User: The target is the SWIRM domain of laf2 from Schizosaccharomyces pombe.

Target sequence: LKAEWKGPPLDLSDDPYRDLLHPAELHLASTLRLPCLIYLDNKKRIFAEWHHRRQQGLTFRKTDAQRASRVDVNKASRLWKAFHEVGFFDD

Starting antibody Fv: VH: EVQLVQSGAEVKKPGASVKVSCKASGYTFTDNLMHWVRQAPGQGLEWIGGITPSNGGSVYRRKFQGRVTMTADTSTSTVYMELSSLRSEDTAVYYCARGIDIFTADVWGQGTLVTVSS VL: DVQVTQSPSSLSASVGDRVTITCRSSQSTQYYDGITLLSWYLHKPGKAPQLLIYEVSNRASGVPDRFSGSGSGTDFTLTISSLQPEDFATYYCMQADNSGFTFGQGTKVEIK

Co-folded model of the target and the binder:
């Protein structure tokens, strides 16, 4: 899981929920400046939208992930890209 | 249908440990967090901790830190909670619950009564 | 630690009554701008808890529309618009915070 962001990463070392994330996810959340619960919530929202669209035979695009998310559209886009590039949205 | 089936009631002495199982069916086990919640007699609900089944990562409420361990076995779709150094105040019904959203628990197990008495 | 206090601790009501339960936390439950981490559960003796409301105001699947949630900041409300016989139970709010997932102490709704 890879992403780039222009601001400094968020220090998640004291986030009480960090141990729920895979280490690669913790890095992604830190890079995108997302608290651990916010990352998990938005990951769940994006995957739920993907499952919904797949059941209806629809494509799953970056803008679909942005609409499902509750973080800024640029962070949602980076989450989608990170997941898409490792094949999470493959049929 | 989504189901969580827990192991049966346990009677333990103070100082012992108990391990409660929670077998999931009807959904993709690794897609959801699993919470553990208990209710002591005459008390309200109390969250113990949660686990990510896909990686075994766990978080625990501070009062249980050091006494509780949560594990997951993806081959059997089962989550376990082990509570050690049992005290009489640990007498409670213990529930596993699936987190459909990270913040909510939509499907609950039937509960497991753990009685700690000398 | 965050404390979550429900009011009242118990109440008596008749079928058909409007019931209002409040949930107050010692800290804001808004984790990120625009996200509120609060849910409501119903619990009857001998049964597992049942999710009623998530994210303040969204009804869970199969929950009747007489149940509604509202609120913001540190103050939240569950309303039952017309109490039914099956609604006599203990109700809990729950929030996610920096200490974990914290339940209120519960509100027992009794007949009469």
């Amino acid at each position: 899981l890879k992403a780039e962001w222009k601001g400094p990463p968020l220090d998640l070392s004291d986030d009480p929920y960090r141990d729920l994330l895979h280490p690669a996810e913790l890095h992604l959340a830190s890079t995108l400046r997302l608290p651990c619960l916010i990352y998990l919530d938005n990951k769940k929202r994006i995957f739920a939208e993907w499952h919904h669209r797949r059941q209806q035979g629809l494509t799953f695009r970056k803008t679909d992930a942005q609409r499902a998310s509750r973080v800024d559209v640029n962070k949602a886009s980076r989450l989608w890209k990170a997941f898409h590039e490792v094949g999470f949205f493959d049929d | 249908e989504v189901q969580l089936v827990q192991s049966g009631a346990e009677v333990k002495k103070p100082g012992a440990s108990v391990k409660v199982s929670c077998k999931a069916s009807g959904y993709t086990f690794t897609d959801n967090l699993m919470h553990w919640v208990r209710q002591a007699p005459g008390q309200g609900l109390e969250w113990i901790g949660g686990i990510t089944p896909s990686n075994g990562g766990s978080v625990y409420r501070r009062k249980f830190q050091g006494r509780v361990t949560m594990t997951a076995d993806t081959s059997t779709s089962t989550v376990y909670m082990e509570l050690s150094s049992l005290r009489s105040e640990d007498t409670a019904v213990y529930y596993c619950a699936r987190g459909i959203d990270i913040f909510t628990a939509d499907v609950w197990g039937q509960g497991t009564l753990v009685t700690v008495s000398s | 630690d965050v404390q979550v206090t429900q009011s009242p601790s118990s109440l008596s009501a008749s079928v058909g009554d409007r019931v209002t339960i409040t949930c107050r936390s010692s800290q804001s439950t808004q984790y990120y701008d625009g996200i509120t981490l609060l849910s409501w559960y119903l619990h009857k003796p001998g049964k597992a808890p049942q999710l009623l409301i998530y994210e303040v105001s969204n009804r869970a699947s199969g929950v009747p529309d007489r149940f509604s949630g509202s609120g913001s900041g540190t103050d939240f409300t569950l309303t039952i618009s017309s109490l039914q016989p099956e609604d006599f139970a203990t109700y809990y709010c729950m929030q996610a915070d920096n200490s974990g997932f914290t339940f209120g102490q519960g509100t027992k709704v009794e007949i009469k």

All structures and binding changes here are computational predictions, not observations.

Numbering each chain sequentially, is a gain, loss or no change predicted from S to I at heavy-chain position 58 with Y to L at light-chain position 31?

Expert: A predicted loss. In the parent sequence, heavy-chain S58 only grazes target D19 and L20, while light-chain Y31 hydrogen-bonds to target D15 and rests against P35, L37 and I38. The variant cannot be placed reliably on the target, so the cause is unclear. Neither edit is kept.

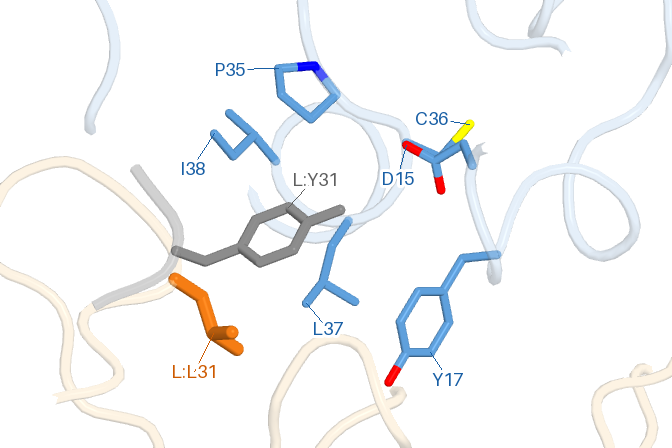
Y to L at light-chain position 31 near target D15, P35, L37 and I38, with the old side chain gray, the new one orange and target residues blue. In every panel, a dashed line is a polar contact in that particular model; the description keeps to bonds found in a majority of the models.

User: Does I to E at heavy-chain position 100 do anything to binding at all?

Expert: Yes, it slightly strengthens predicted binding. The isoleucine hardly reaches target K44, whereas the glutamate makes a backbone hydrogen bond to it. An acid plausibly suits the nearby lysine, though contacts also shift elsewhere. This variant becomes the parent sequence.

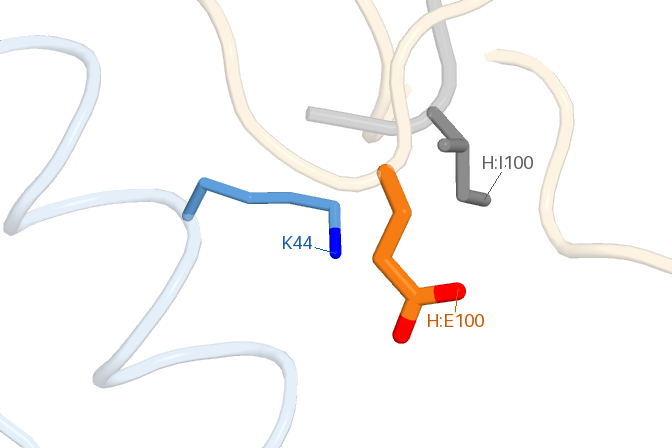
I to E at heavy-chain position 100, beside target K44.

User: Do E to Q at heavy-chain position 100 and F to L at light-chain position 101 weaken the interaction?

Expert: Yes, the modelled interaction weakens. Glutamine keeps the backbone hydrogen bond to target K44 but lacks the charge, and leucine loses most of phenylalanine's packing against target Y17. Either could be responsible, and both are dropped.

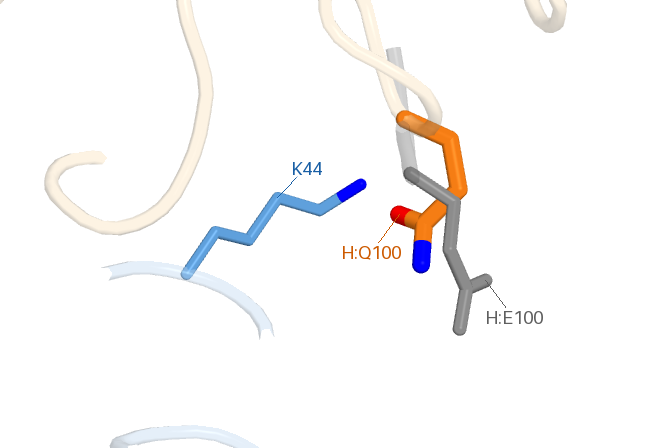
E to Q at heavy-chain position 100, beside target K44.

User: Would I to P at heavy-chain position 102 tighten or loosen the grip on the target?

Expert: Neither, by prediction. Isoleucine lies against target L40, D41 and K44, and proline against L37, L40 and D41, which looks like an even trade. The parent sequence stays.

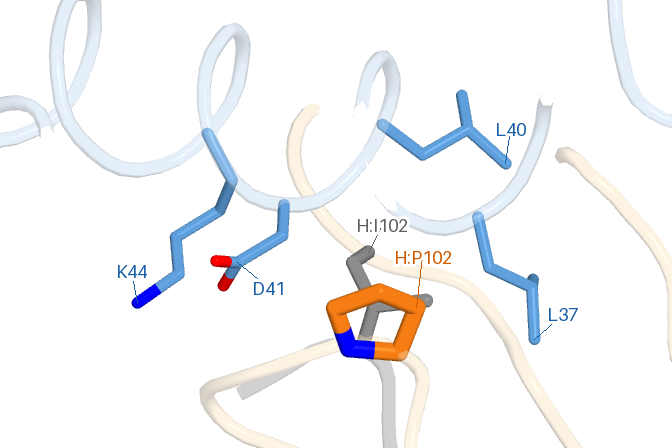
I to P at heavy-chain position 102, with target L37, L40, D41 and K44.

User: Gain, loss or no change from heavy-chain D to Q at position 31 and V to A at position 59, plus light-chain G to F at position 100?

Expert: Essentially no predicted change. Glutamine preserves a hydrogen bond to target H51 and adds contact with K44. Alanine keeps target L20 but gives up Y17 and D19, while phenylalanine adds packing on target P16 and Y17. These shifts may cancel, and no edit is kept.

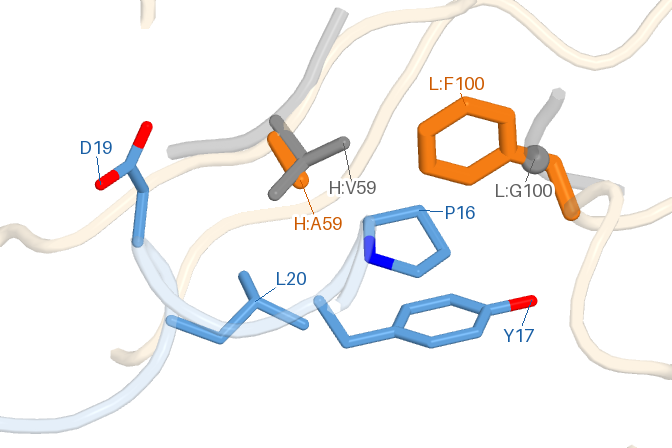
V to A at heavy-chain position 59 and G to F at light-chain position 100, with target P16, Y17, D19 and L20.

User: Does binding respond at all to heavy-chain G to V at position 50, S to W at position 58 and D to W at position 101?

Expert: Not really, the set is computed to be neutral. Valine improves contact with target L20, but heavy-chain W58 loses serine's backbone hydrogen bond with target D19. Heavy-chain W101 replaces an acid close to target D41 and lies along K44, R45 and A48. Despite that extra packing, the parent sequence stands.

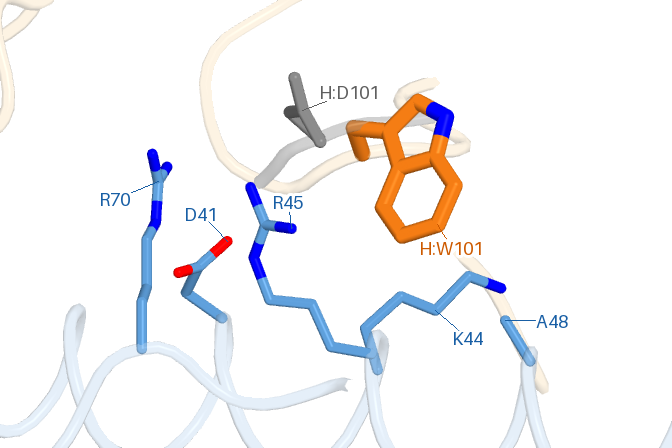
D to W at heavy-chain position 101, with target D41, K44, R45 and A48.

User: Do V to H at heavy-chain position 59 and A to Y at light-chain position 96 weaken the interaction?

Expert: Yes, they are predicted to weaken it. Histidine retains valine's contacts with target Y17 and L20, loses D19 and hydrogen-bonds to the P16 backbone. Tyrosine meets target Y17 and L37, which alanine hardly reaches, but light-chain F101 loses its hold on that Y17. Crowding is one possible reason. Both edits are dropped.

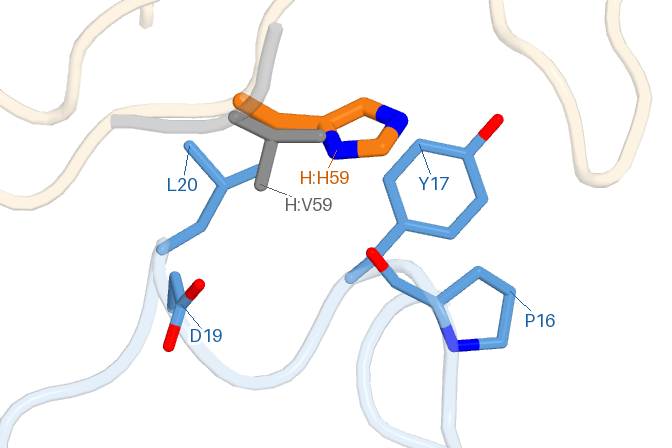
V to H at heavy-chain position 59, with target P16, Y17, D19 and L20.

User: Would heavy-chain T to N at position 52 and I to P at position 102, with light-chain Q to F at position 30, tighten or loosen the grip?

Expert: Tighten it, the predictions say. Asparagine keeps threonine's hydrogen bond to the target L20 backbone and also packs against that residue. Proline holds target L40 and D41 without isoleucine's K44 contact. Phenylalanine covers the nonpolar target P35 and I38, where glutamine has no lasting contact. Proline alone is neutral, so the gain probably needs one or both of the other edits. All three enter the parent sequence.

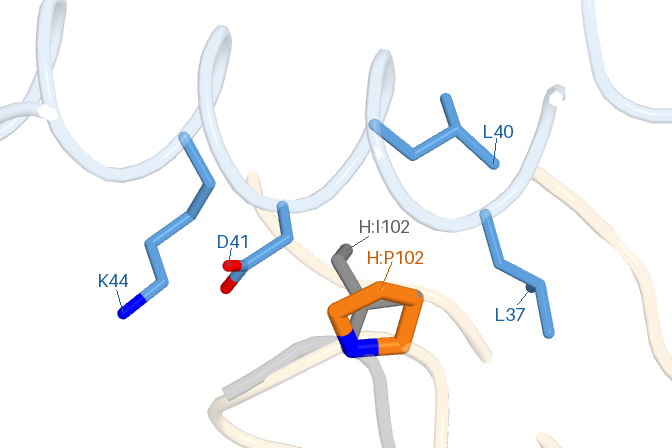
I to P at heavy-chain position 102, near target L37, L40, D41 and K44.

User: Gain, loss or no change from N to H at heavy-chain position 32?

Expert: No real change is predicted. Histidine settles against target K44, which asparagine only brushes, but this apparently adds little. The edit is set aside.

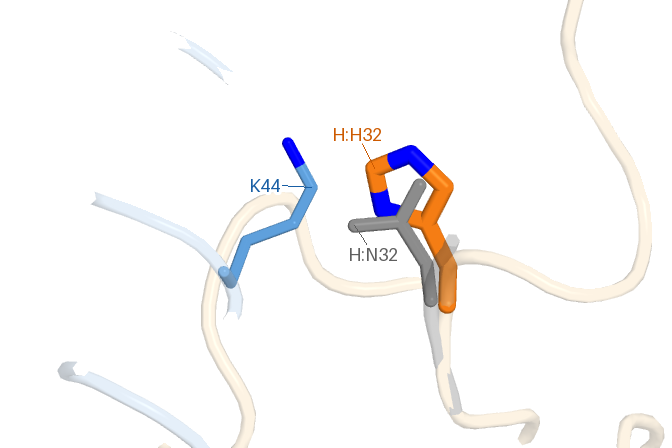
N to H at heavy-chain position 32, beside target K44.

User: Do heavy-chain D to K at position 31 and L to V at position 33, with light-chain I to E at position 35, affect binding at all?

Expert: Yes, they greatly weaken predicted binding. In the parent sequence, heavy-chain L33 rests on target L20, heavy-chain D31 skims target K44 and H51, and light-chain I35 skims target I38 and R70. The variant has no trustworthy bound structure, so contacts cannot explain the drop. None of the edits is kept.

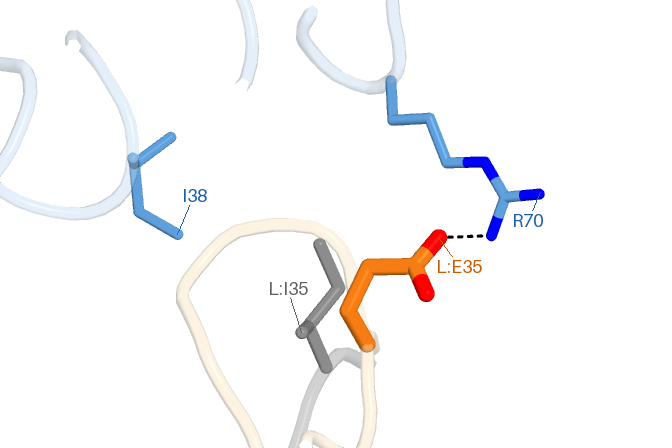
I to E at light-chain position 35, with target I38 and R70.

User: Does N to H at heavy-chain position 32, paired with L to Y at light-chain position 37, weaken the interaction?

Expert: No, the modelled interaction tightens. Histidine again leans on target K44. Since it is neutral alone, the tyrosine seems to make the difference, by itself or in combination. Its contacts do not show why: the old leucine only grazes target L37, and tyrosine only grazes target I38 and R70. Both edits join the parent sequence.

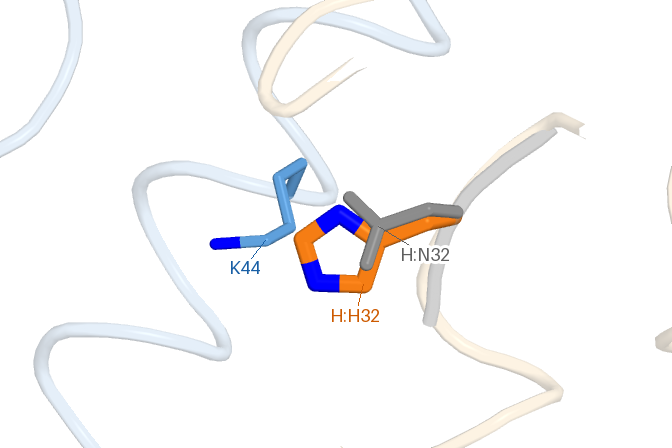
N to H at heavy-chain position 32, next to target K44.

User: Would heavy-chain D to Y at position 101 and P to Y at position 102, with light-chain G to E at position 100, tighten or loosen the grip?

Expert: Loosen it sharply, by prediction. Heavy-chain Y101 replaces the acid near target D41 and meets R45. Heavy-chain Y102 contacts target L37, L40 and K44, exchanging proline's packing on D41 for a backbone hydrogen bond. The new glutamate keeps glycine's backbone bond to target Y17. Meanwhile, heavy-chain E100 loses the salt bridge it makes with target K44 in the parent sequence, which may contribute. No single edit can be blamed, and all are dropped.

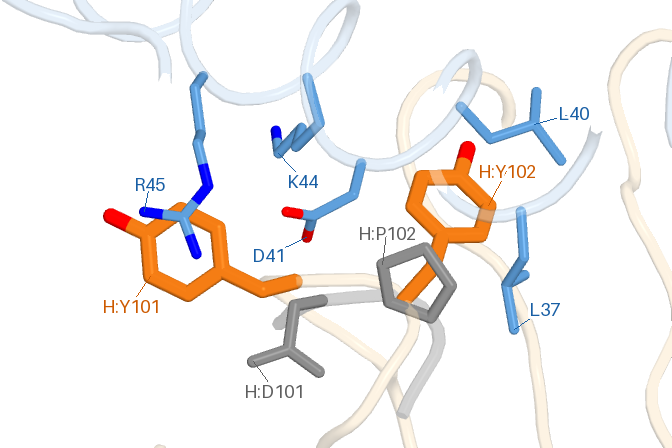
Heavy-chain D to Y at position 101 and P to Y at position 102, with target L37, L40, D41, K44 and R45.

User: Gain, loss or no change from heavy-chain F to I at position 103, plus light-chain Y to I at position 31 and G to V at position 100?

Expert: About no change in computed binding. Heavy-chain F103 sits on target L37 and D41, and light-chain Y31 on target L37 and I38, while neither isoleucine keeps a stable contact. Valine adds packing on target Y17, and heavy-chain N55 picks up target H22 and E25, perhaps compensating. The parent sequence stays.

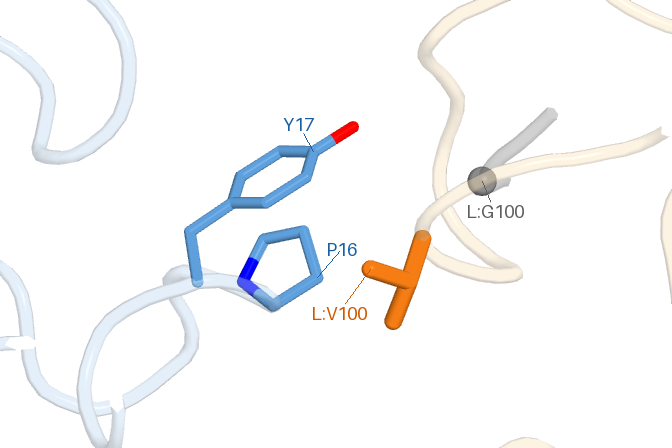
G to V at light-chain position 100, with target P16 and Y17.

User: Do light-chain Y to S at position 32 and D to S at position 97 do anything to binding?

Expert: Yes, they are predicted to weaken it slightly. Light-chain S32 gives up most of tyrosine's contact with target P35, while light-chain S97 retains the backbone hydrogen bond to target Y17. The missing ring may be the cost, though the edits are not separated. Neither is kept.

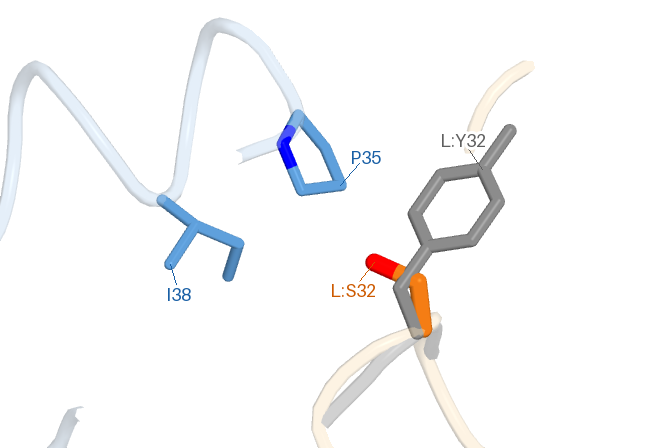
Y to S at light-chain position 32, with target P35 and I38.

User: Which variant is best overall, and what does this target want from a binder?

Expert: The best carries heavy-chain N to H at position 32, T to N at position 52, I to E at position 100 and I to P at position 102, with light-chain Q to F at position 30 and L to Y at position 37. Its predicted binding is far better than the starting antibody's, and its interface is modelled with confidence.

Final sequence: VH: EVQLVQSGAEVKKPGASVKVSCKASGYTFTDHLMHWVRQAPGQGLEWIGGINPSNGGSVYRRKFQGRVTMTADTSTSTVYMELSSLRSEDTAVYYCARGEDPFTADVWGQGTLVTVSS VL: DVQVTQSPSSLSASVGDRVTITCRSSQSTFYYDGITYLSWYLHKPGKAPQLLIYEVSNRASGVPDRFSGSGSGTDFTLTISSLQPEDFATYYCMQADNSGFTFGQGTKVEIK

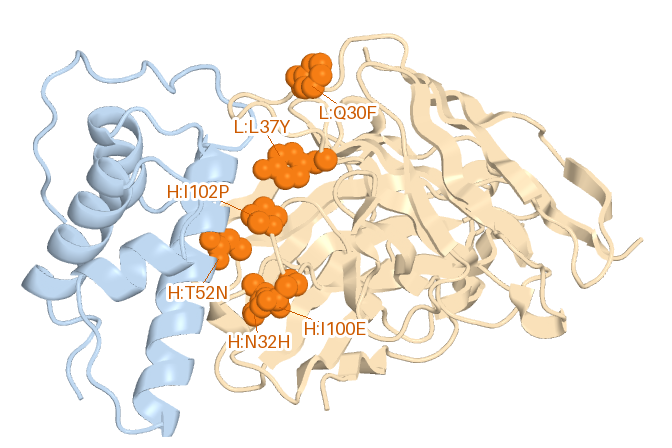
The whole final complex, with the target pale blue, the binder pale orange and side chains that differ from the start as orange spheres.

On target L20, the predictions favor nonpolar heavy-chain L33 and V59, with heavy-chain N52 and N55 hydrogen-bonding to its backbone. Target Y17 takes backbone hydrogen bonds from light-chain positions 97 and 100, which survive several side-chain changes. Rings cover the target surface from P35 to D41: heavy-chain P102 and F103, and light-chain Y31 and Y32, though neutral replacements suggest that not every ring is essential. Target K44 is met by an acid at heavy-chain position 100, with heavy-chain H32 alongside.

The predictions disfavor the combinations that disturb the charge pairing with target K44, put heavy-chain H59 and light-chain Y96 together around target Y17, or shorten heavy-chain L33 while changing charges at the interface edge. Added bulk and extra contacts do not reliably improve predicted binding.